# Nanobody design against a STAS domain-containing protein from Hymenobacter

Target sequence: MEVYREILPNSYLLILADDDAPTAEAQLSSALRLASRSGKPSIWVDCSHLHHLPLSSLRVLLRYYRRLRARQVPLVLCHLGDAAHQLLAKLPTASCPPVVPSLLDAERYCQYRHPLAAHHRVAS

Starting nanobody, numbered sequentially along the chain: QVQLVESGGGVVQAGGSLRLSCAASGSTSNIKIWAWYRQAPGNVRRLVAAISGSRGYTNYEDSVRGRFTISRDNAENTVSLQMNSLKPEDTAIYYCNVRTLIDSEGHLESSWGQGTQVTVSS

Backbone model:
């Protein structure tokens, strides 16, 4: 699994793609660390180029989801495979990242959550 | 920068076949992901098929799996989409997309073709 990045106007996009990468978990952790420090208002993880998401990678995503939720930065999973979706279904709802079918749905999800919450929490 | 030119679109009857082709030119040595997207009237552009990685891993939208085949030719800098058993719901503008590695940190930049029309009549 390779981890690529694309900088979008209102998000940091991670693109997970099939390849024989020997350090996929470390690459994903490094990418999420950079994304979480980017100053972007949201992070999107596109799984549309994967056949399956490794369990070790899912665990990394859940760890960063918890950290990012505490900072009110959405982490949204896009085009998640059925096997990984079933694993998430075993978690408490509060521990499960939002899962959407497409990047457009990720954009819509973040728009509904982003503008009002930011204004209410910070006077300056 | 990468320039993309699509070809092979047209009008075909249901059950027919078409082959789309996309030629890349410019800075093509760092292309990591080749993809076909489509956009039906009034809808958003969505992924149809992609091919990535050194071994050529393929991914397909569920509605085209088993009917469409993506392939690439790295020597010719082309990607193709063989579309078999075409249905009226496959009618759309088909866009070639590439994502190119632009730095050592894994950042990609998208490039798009102009699109080619596919019309499937019943």
């Amino acid at each position: 699994m390779e981890v690529y990045r694309e900088i979008l106007p209102n998000s940091y996009l991670l693109i997970l793609a099939d390849d024989d990468a020997p350090t996929a978990e470390a690459q994903l952790s490094s990418a999420l660390r950079l994304a979480s420090r980017s100053g972007k208002p949201s992070i999107w993880v596109d799984c549309s180029h994967l056949h399956h998401l490794p369990l070790s990678s899912l665990r990394v995503l859940l760890r960063y989801y918890r950290r990012l939720r505490a900072r009110q930065v959405p982490l949204v999973l896009c085009h998640l495979g059925d096997a990984a979706h079933q694993l998430l279904a075993k978690l408490p709802t509060a521990s499960c990242p939002p899962v959407v079918p497409s990047l457009l749905d990720a954009e819509r999800y973040c728009q509904y959550r982003h503008p009002l919450a930011a204004h209410h929490r910070v006077a300056s | 920068q990468v320039q993309l030119v699509e070809s092979g679109g047209g009008v075909v009857q249901a059950g027919g076949s078409l082959r789309l082709s996309c030629a890349a030119s410019g800075s093509t040595s760092n292309i990591k992901i080749w993809a076909w997207y489509r956009q039906a009237p009034g809808n958003v552009r969505r992924l149809v098929a992609a091919i990535s990685g050194s071994r050529g891993y393929t991914n397909y939208e569920d509605s085209v799996r088993g009917r469409f085949t993506i392939s690439r030719d790295n020597a010719e800098n082309t990607v193709s989409l063989q579309m078999n058993s075409l249905k009226p719901e496959d009618t759309a503008i088909y866009y070639c997309n590439v994502r190119t590695l632009i730095d050592s940190e894994g950042h990609l930049e998208s490039s798009w073709g102009q699109g080619t029309q596919v019309t499937v009549s019943s």

All structures and binding outcomes here are computed predictions, with no experimental measurements behind them.

## S52N, Y57F and H107E

Is the S52N, Y57F, H107E mutant predicted to bind worse than the starting nanobody? No, it is better, and becomes the incumbent.

In CDR2, Ser52 only grazes the target, whereas Asn52 hydrogen-bonds to the backbone of target Asp18. Phe57 still rests against target Asp18 and Asp19 but lacks the tyrosine's hydrogen bond to Asp20. In CDR3, Glu107 keeps the histidine's contact with target Arg5 and gives up those with Ile7 and Tyr12, while binder Asp103 and Glu105 gain salt bridges to Arg5. No single replacement can take the credit.

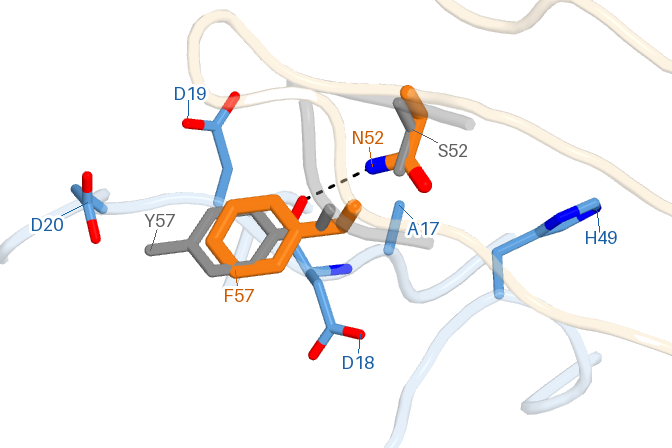
Y57F and S52N near target Asp18, Asp19 and Asp20, with old side chains gray, new ones orange and target residues blue. Only one of the repeated predictions is pictured each time, with dashes for its possible hydrogen bonds; the discussion ignores those that don't recur across predictions.

## F57A, L101T and L108F

What impact do F57A, L101T and L108F have on binding? Predicted strength falls sharply.

The mutant has no reliable modelled pose. In the incumbent, Phe57 covers target Asp18 and Asp19, CDR3's Leu101 and Leu108 lie against target Tyr4, and Leu108 pairs backbones with Arg5. Disturbing both patches may be too much.

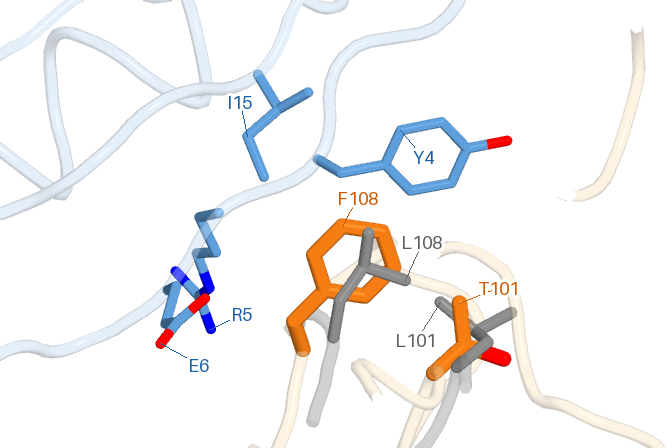
L108F and L101T beside target Tyr4, Arg5 and Glu6.

## K32R and R55F

Are K32R and R55F tolerated without loss of affinity? No, predicted affinity drops.

In CDR1, Arg32 leans on target Tyr4 as the lysine does. In CDR2, Phe55 still touches target Asp20, but a neutral ring cannot reproduce the arginine's salt bridge, the likelier source of the loss.

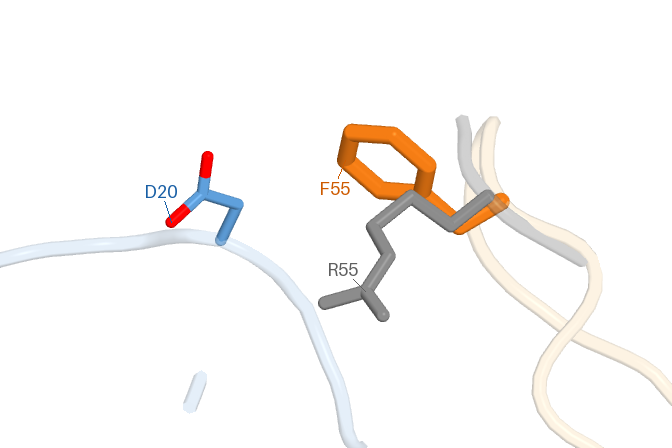
R55F beside target Asp20.

## S54E

How does S54E alter the interaction with the target? The modelled interaction is enhanced, and this mutant becomes the incumbent.

Ser54 in CDR2 just brushes target Asp19, and Glu54 makes no lasting contact. Elsewhere, binder Phe57 reaches target Asp20, while binder Glu105 loses its salt bridge to target Arg5. The benefit may be indirect, since the glutamate's own contacts do not explain it.

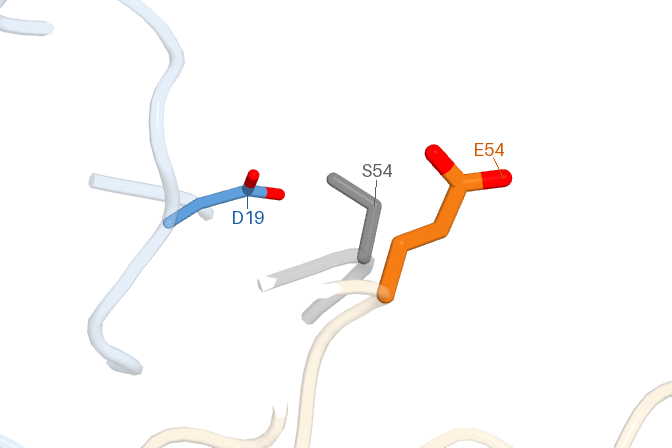
S54E near target Asp19.

## D103Q and G106E

Is the D103Q, G106E mutant expected to bind worse than the incumbent? No, they are comparable, and the incumbent stays.

Gln103 loses the aspartate's salt bridge to target Arg5. Glu106 supplies a new one and keeps the glycine's backbone hydrogen bond to that residue. These CDR3 changes may offset each other, or both may matter little.

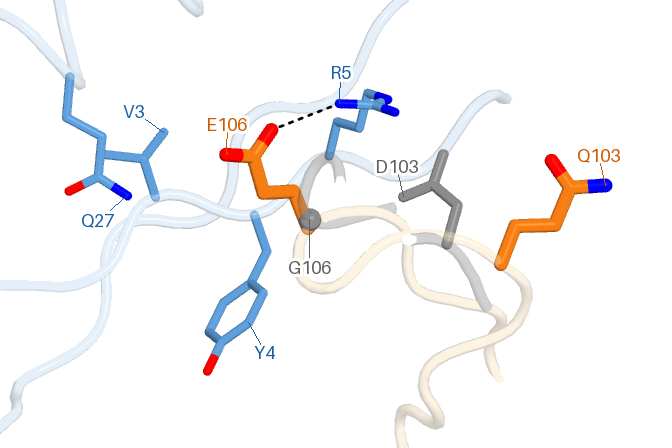
G106E and D103Q near target Tyr4 and Arg5.

## E105D

What does E105D do to binding strength? It is essentially unaffected in the prediction, so the replacement is not kept.

Binder Glu105 hardly reaches target Arg5, whereas the shorter aspartate forms a salt bridge. With acidic CDR3 residues already around that arginine, another partner may add little.

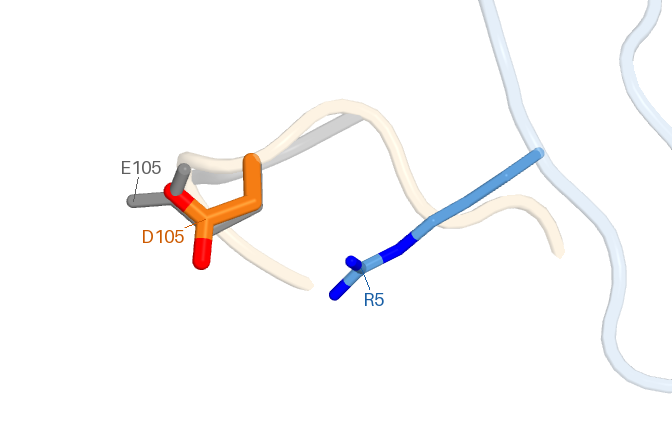
E105D beside target Arg5.

## R55G

Can R55G be made without losing affinity? No, computed affinity is lost.

Arg55 both lies against target Asp20 and pairs with its charge, and glycine does neither. This lone replacement supports a role for the arginine at the target's acidic loop, although glycine may also loosen CDR2.

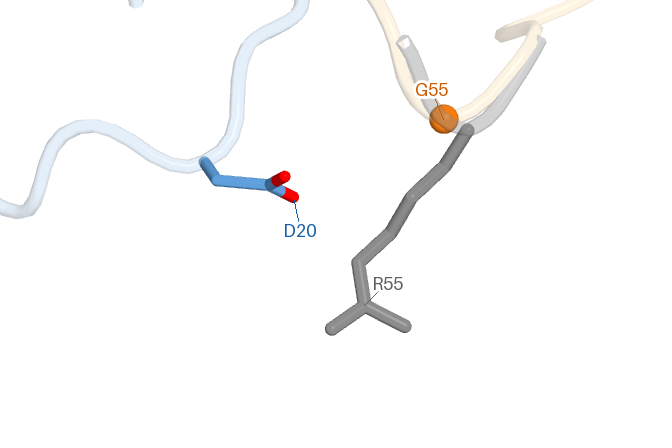
R55G near target Asp20.

## R55Y, E107Y and S110N

How do R55Y, E107Y and S110N change the interaction? It is predicted to be diminished.

Tyr55 touches target Asp20 without the arginine's salt bridge. Tyr107 spreads over target Arg5, Ile7 and Tyr12, hydrogen-bonding to the last, but forfeits the salt bridge that Glu107 makes to Arg5 in the incumbent. Binder Asp103 loses its bridge too. Asn110 preserves the serine's hydrogen bond to target Glu6. The added aromatic contact apparently cannot repay the lost charge pairs.

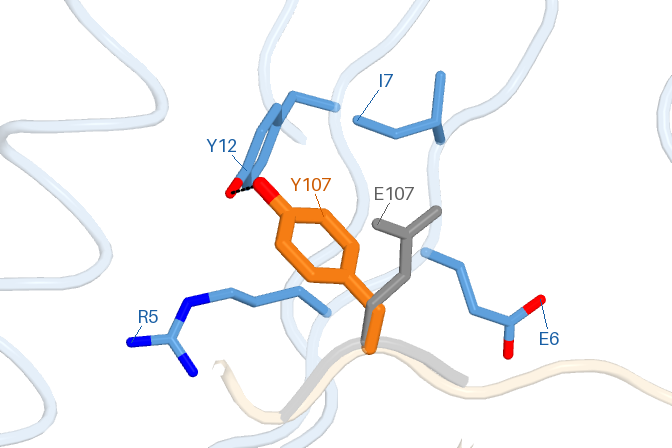
E107Y among target Arg5, Ile7 and Tyr12.

## R99I and S110Q

Is the R99I, S110Q mutant a worse binder than the incumbent? Yes, far worse in the prediction.

No dependable pose emerges. In the incumbent, both CDR3 positions hold target Glu6: Ser110 by a hydrogen bond, and Arg99 by a salt bridge while also resting on target Ile15. Isoleucine cannot pair with the charge, and glutamine may be too long to stand in for serine.

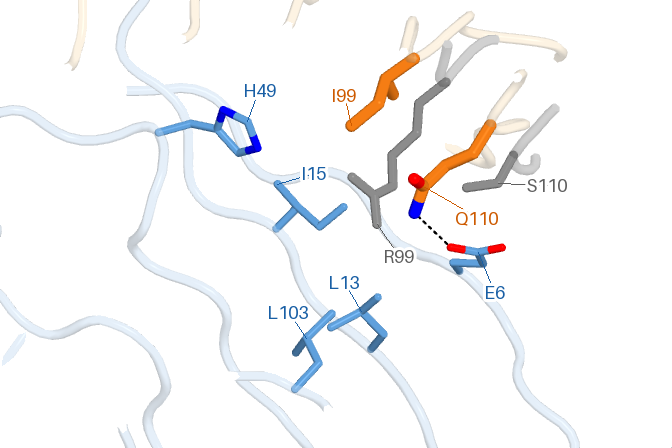
R99I and S110Q near target Glu6 and Ile15.

## D103N

What impact does D103N have on binding strength? Predicted strength is about the same, and the incumbent remains.

Asparagine keeps the aspartate's shape without its charge, and the salt bridge to target Arg5 disappears. That bridge seems dispensable, perhaps because binder Glu107 also serves the arginine.

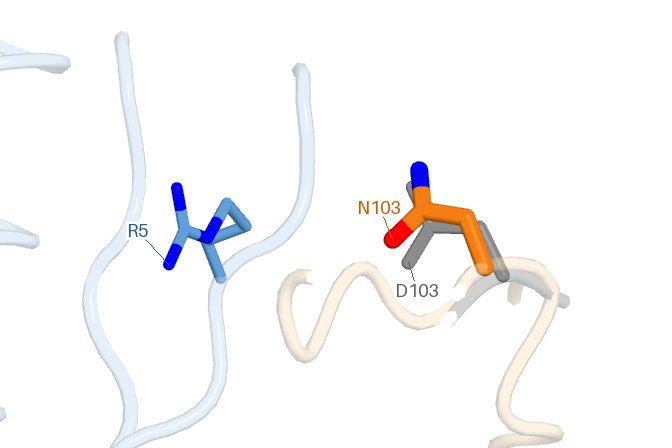
D103N near target Arg5.

## F57Y and R99I

Are F57Y and R99I tolerated with affinity intact? No, predicted affinity falls steeply.

The mutant cannot be placed on the target with confidence. Phe57 lies along target Asp18 to Asp20, but tyrosine also fits there in the starting design. Suspicion therefore falls on R99I, which removes the salt bridge to target Glu6 and appears in two severe losses, though never alone.

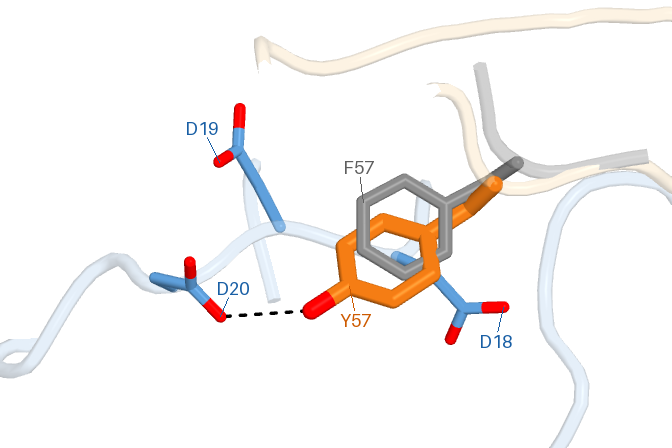
F57Y beside target Asp18, Asp19 and Asp20.

## K32H and N52R

How do K32H and N52R affect the interaction? The computed interaction is diminished.

His32 adds a hydrogen bond to the lysine's contact with target Tyr4. Arg52 keeps the asparagine's bond to the target Asp18 backbone and extends to Tyr4 and Ala17. However, binder Ile33 leaves target His49, and binder Thr58 loses its backbone hydrogen bond to target His51. The long arginine may displace its neighbors.

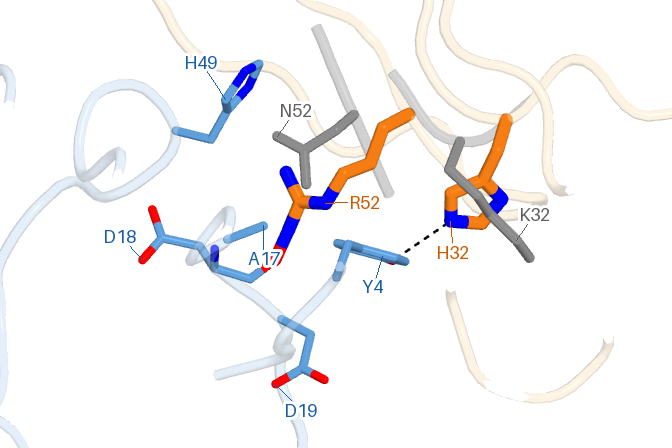
N52R and K32H near target Tyr4, Ala17 and Asp18.

## A50V, N59H and E105F

Is the A50V, N59H, E105F mutant predicted to bind worse than the incumbent? Yes, much worse.

In CDR2, Val50 presses on target His49, which alanine scarcely meets. His59 retains the asparagine's hydrogen bonds to target Asp18 and the His49 backbone, trading contact with Ser48 for Leu50 and Leu50's neighbor His51. Phe105, like the glutamate, only skims target Arg5. Crowding around His49 is possible, but the contacts do not explain so large a loss.

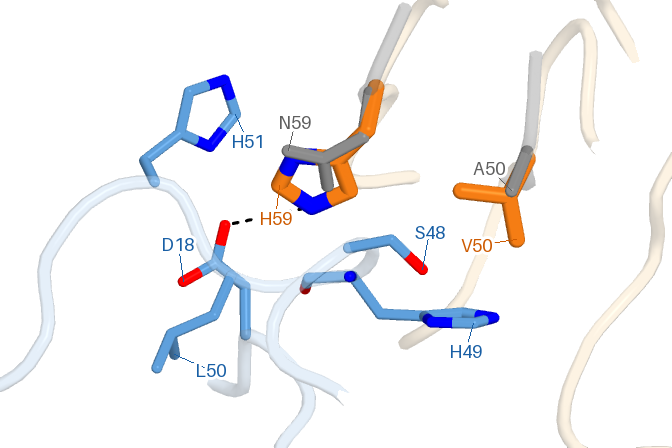
N59H and A50V near target Asp18, His49 and His51.

## I33F and L101M

What do I33F and L101M do to binding strength? Predicted strength decreases.

In CDR1, Phe33 keeps the isoleucine's contact with target His49 and adds Tyr4 and Ala17. Met101 also reaches Tyr4, which Leu101 no longer holds steadily. Despite further gains elsewhere, binder Asn52 loses its bond to target Asp18, and binder Phe57 leaves target Asp19 and Asp20. The added bulk may shift CDR2 along the acidic loop.

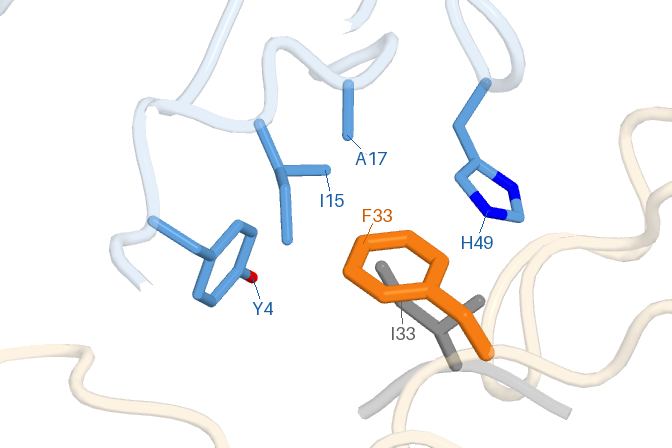
I33F among target Tyr4, Ala17 and His49.

## N52H

Is N52H tolerated without loss of affinity? No, modelled affinity declines.

His52 preserves the hydrogen bond to the target Asp18 backbone and adds contact with Ala17 and His49. Binder Glu105 regains its bridge to target Arg5, but binder Asn59 loses its hydrogen bond to Asp18 and Phe57 slips off Asp20. Together with the arginine result, this suggests that position 52 has little room to spare.

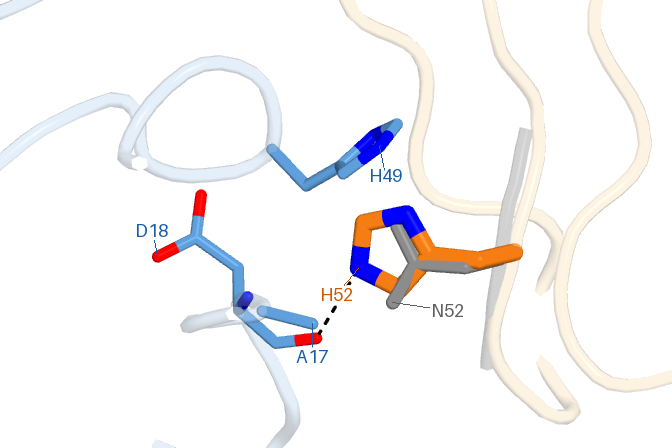
N52H beside target Ala17, Asp18 and His49.

## L101S and G106V

How do L101S and G106V alter the interaction? It is predicted to be enhanced, and this mutant becomes the incumbent.

Neither leucine nor serine at 101 holds the target steadily. Val106 keeps the glycine's backbone hydrogen bond to target Arg5 and adds a nonpolar side chain against Tyr4. Binder Ser110 gains a backbone hydrogen bond to target Glu6, while binder Asp103 loses its salt bridge. Valine suits strand-like pairing and plausibly helps, but the two replacements are not tested separately.

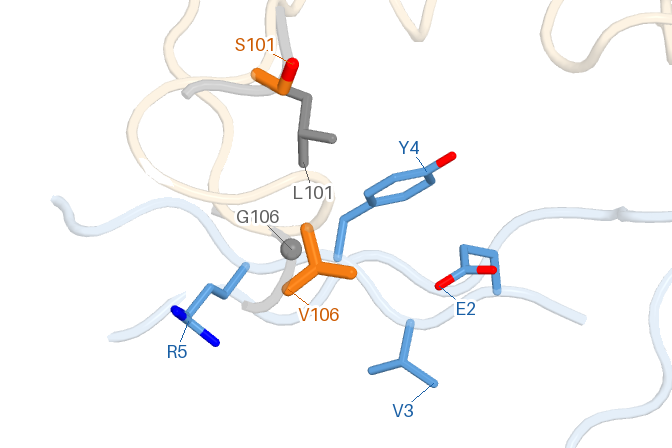
G106V and L101S near target Tyr4 and Arg5.

## I33P

Is the I33P mutant expected to bind worse than the incumbent? Yes, by a wide margin.

Pro33 touches target Tyr4 in place of His49, which binder Ala50 now contacts. The framework's Arg46 also loses a salt bridge to target Asp105. Proline restricts the backbone and lacks an amide hydrogen, so it may distort CDR1 and shift the whole nanobody.

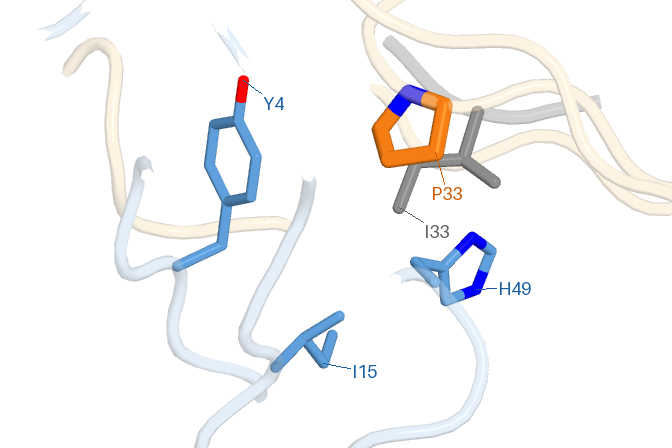
I33P near target Tyr4 and His49.

## What this target wants from a binder

The best design carries S52N, S54E, Y57F, L101S, G106V and H107E. It is predicted to bind far better than the starting nanobody, with a confidently modelled interface.

Final sequence: QVQLVESGGGVVQAGGSLRLSCAASGSTSNIKIWAWYRQAPGNVRRLVAAINGERGFTNYEDSVRGRFTISRDNAENTVSLQMNSLKPEDTAIYYCNVRTSIDSEVELESSWGQGTQVTVSS

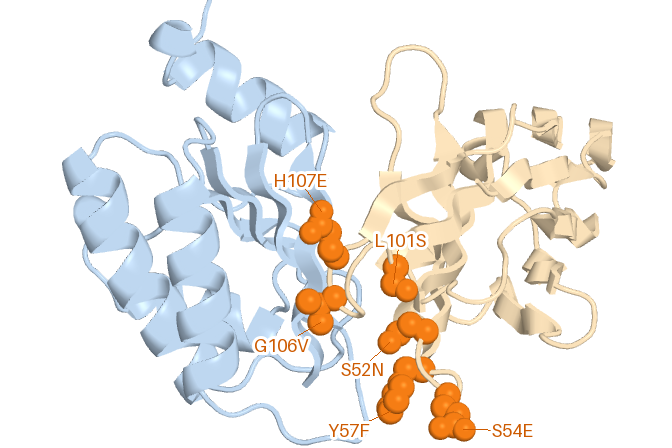
The final complex, with the target pale blue, the binder pale orange and side chains that differ from the start as orange spheres.

Along the target's Tyr4 to Glu6 strand, the predictions favor a CDR3 that pairs backbones with Arg5 and covers Tyr4 with nonpolar side chains, here Val106 and Leu108. They favor complementary charges too: Glu107 for target Arg5, and Arg99, backed by Ser110, for target Glu6. Extra salt bridges to Arg5 from binder positions 103 and 105 seem to add little.

At the target's Asp18 to Asp20 loop, they favor a compact hydrogen-bonding residue at binder position 52, an aromatic ring at 57 and arginine at 55. Glu54 helps without a lasting contact. Binder Ile33, Thr58 and Asn59 hold the target's His49 to His51 loop, while framework Val44 and Arg46 meet its helix at Leu104 and Asp105.

The predictions argue against removing the positive charge at binder position 55 or, less certainly, 99, against proline at 33, and against bulkier side chains at 52 and perhaps 33. Such side chains add local contacts, but those gains come with lost contacts nearby and weaker predicted binding.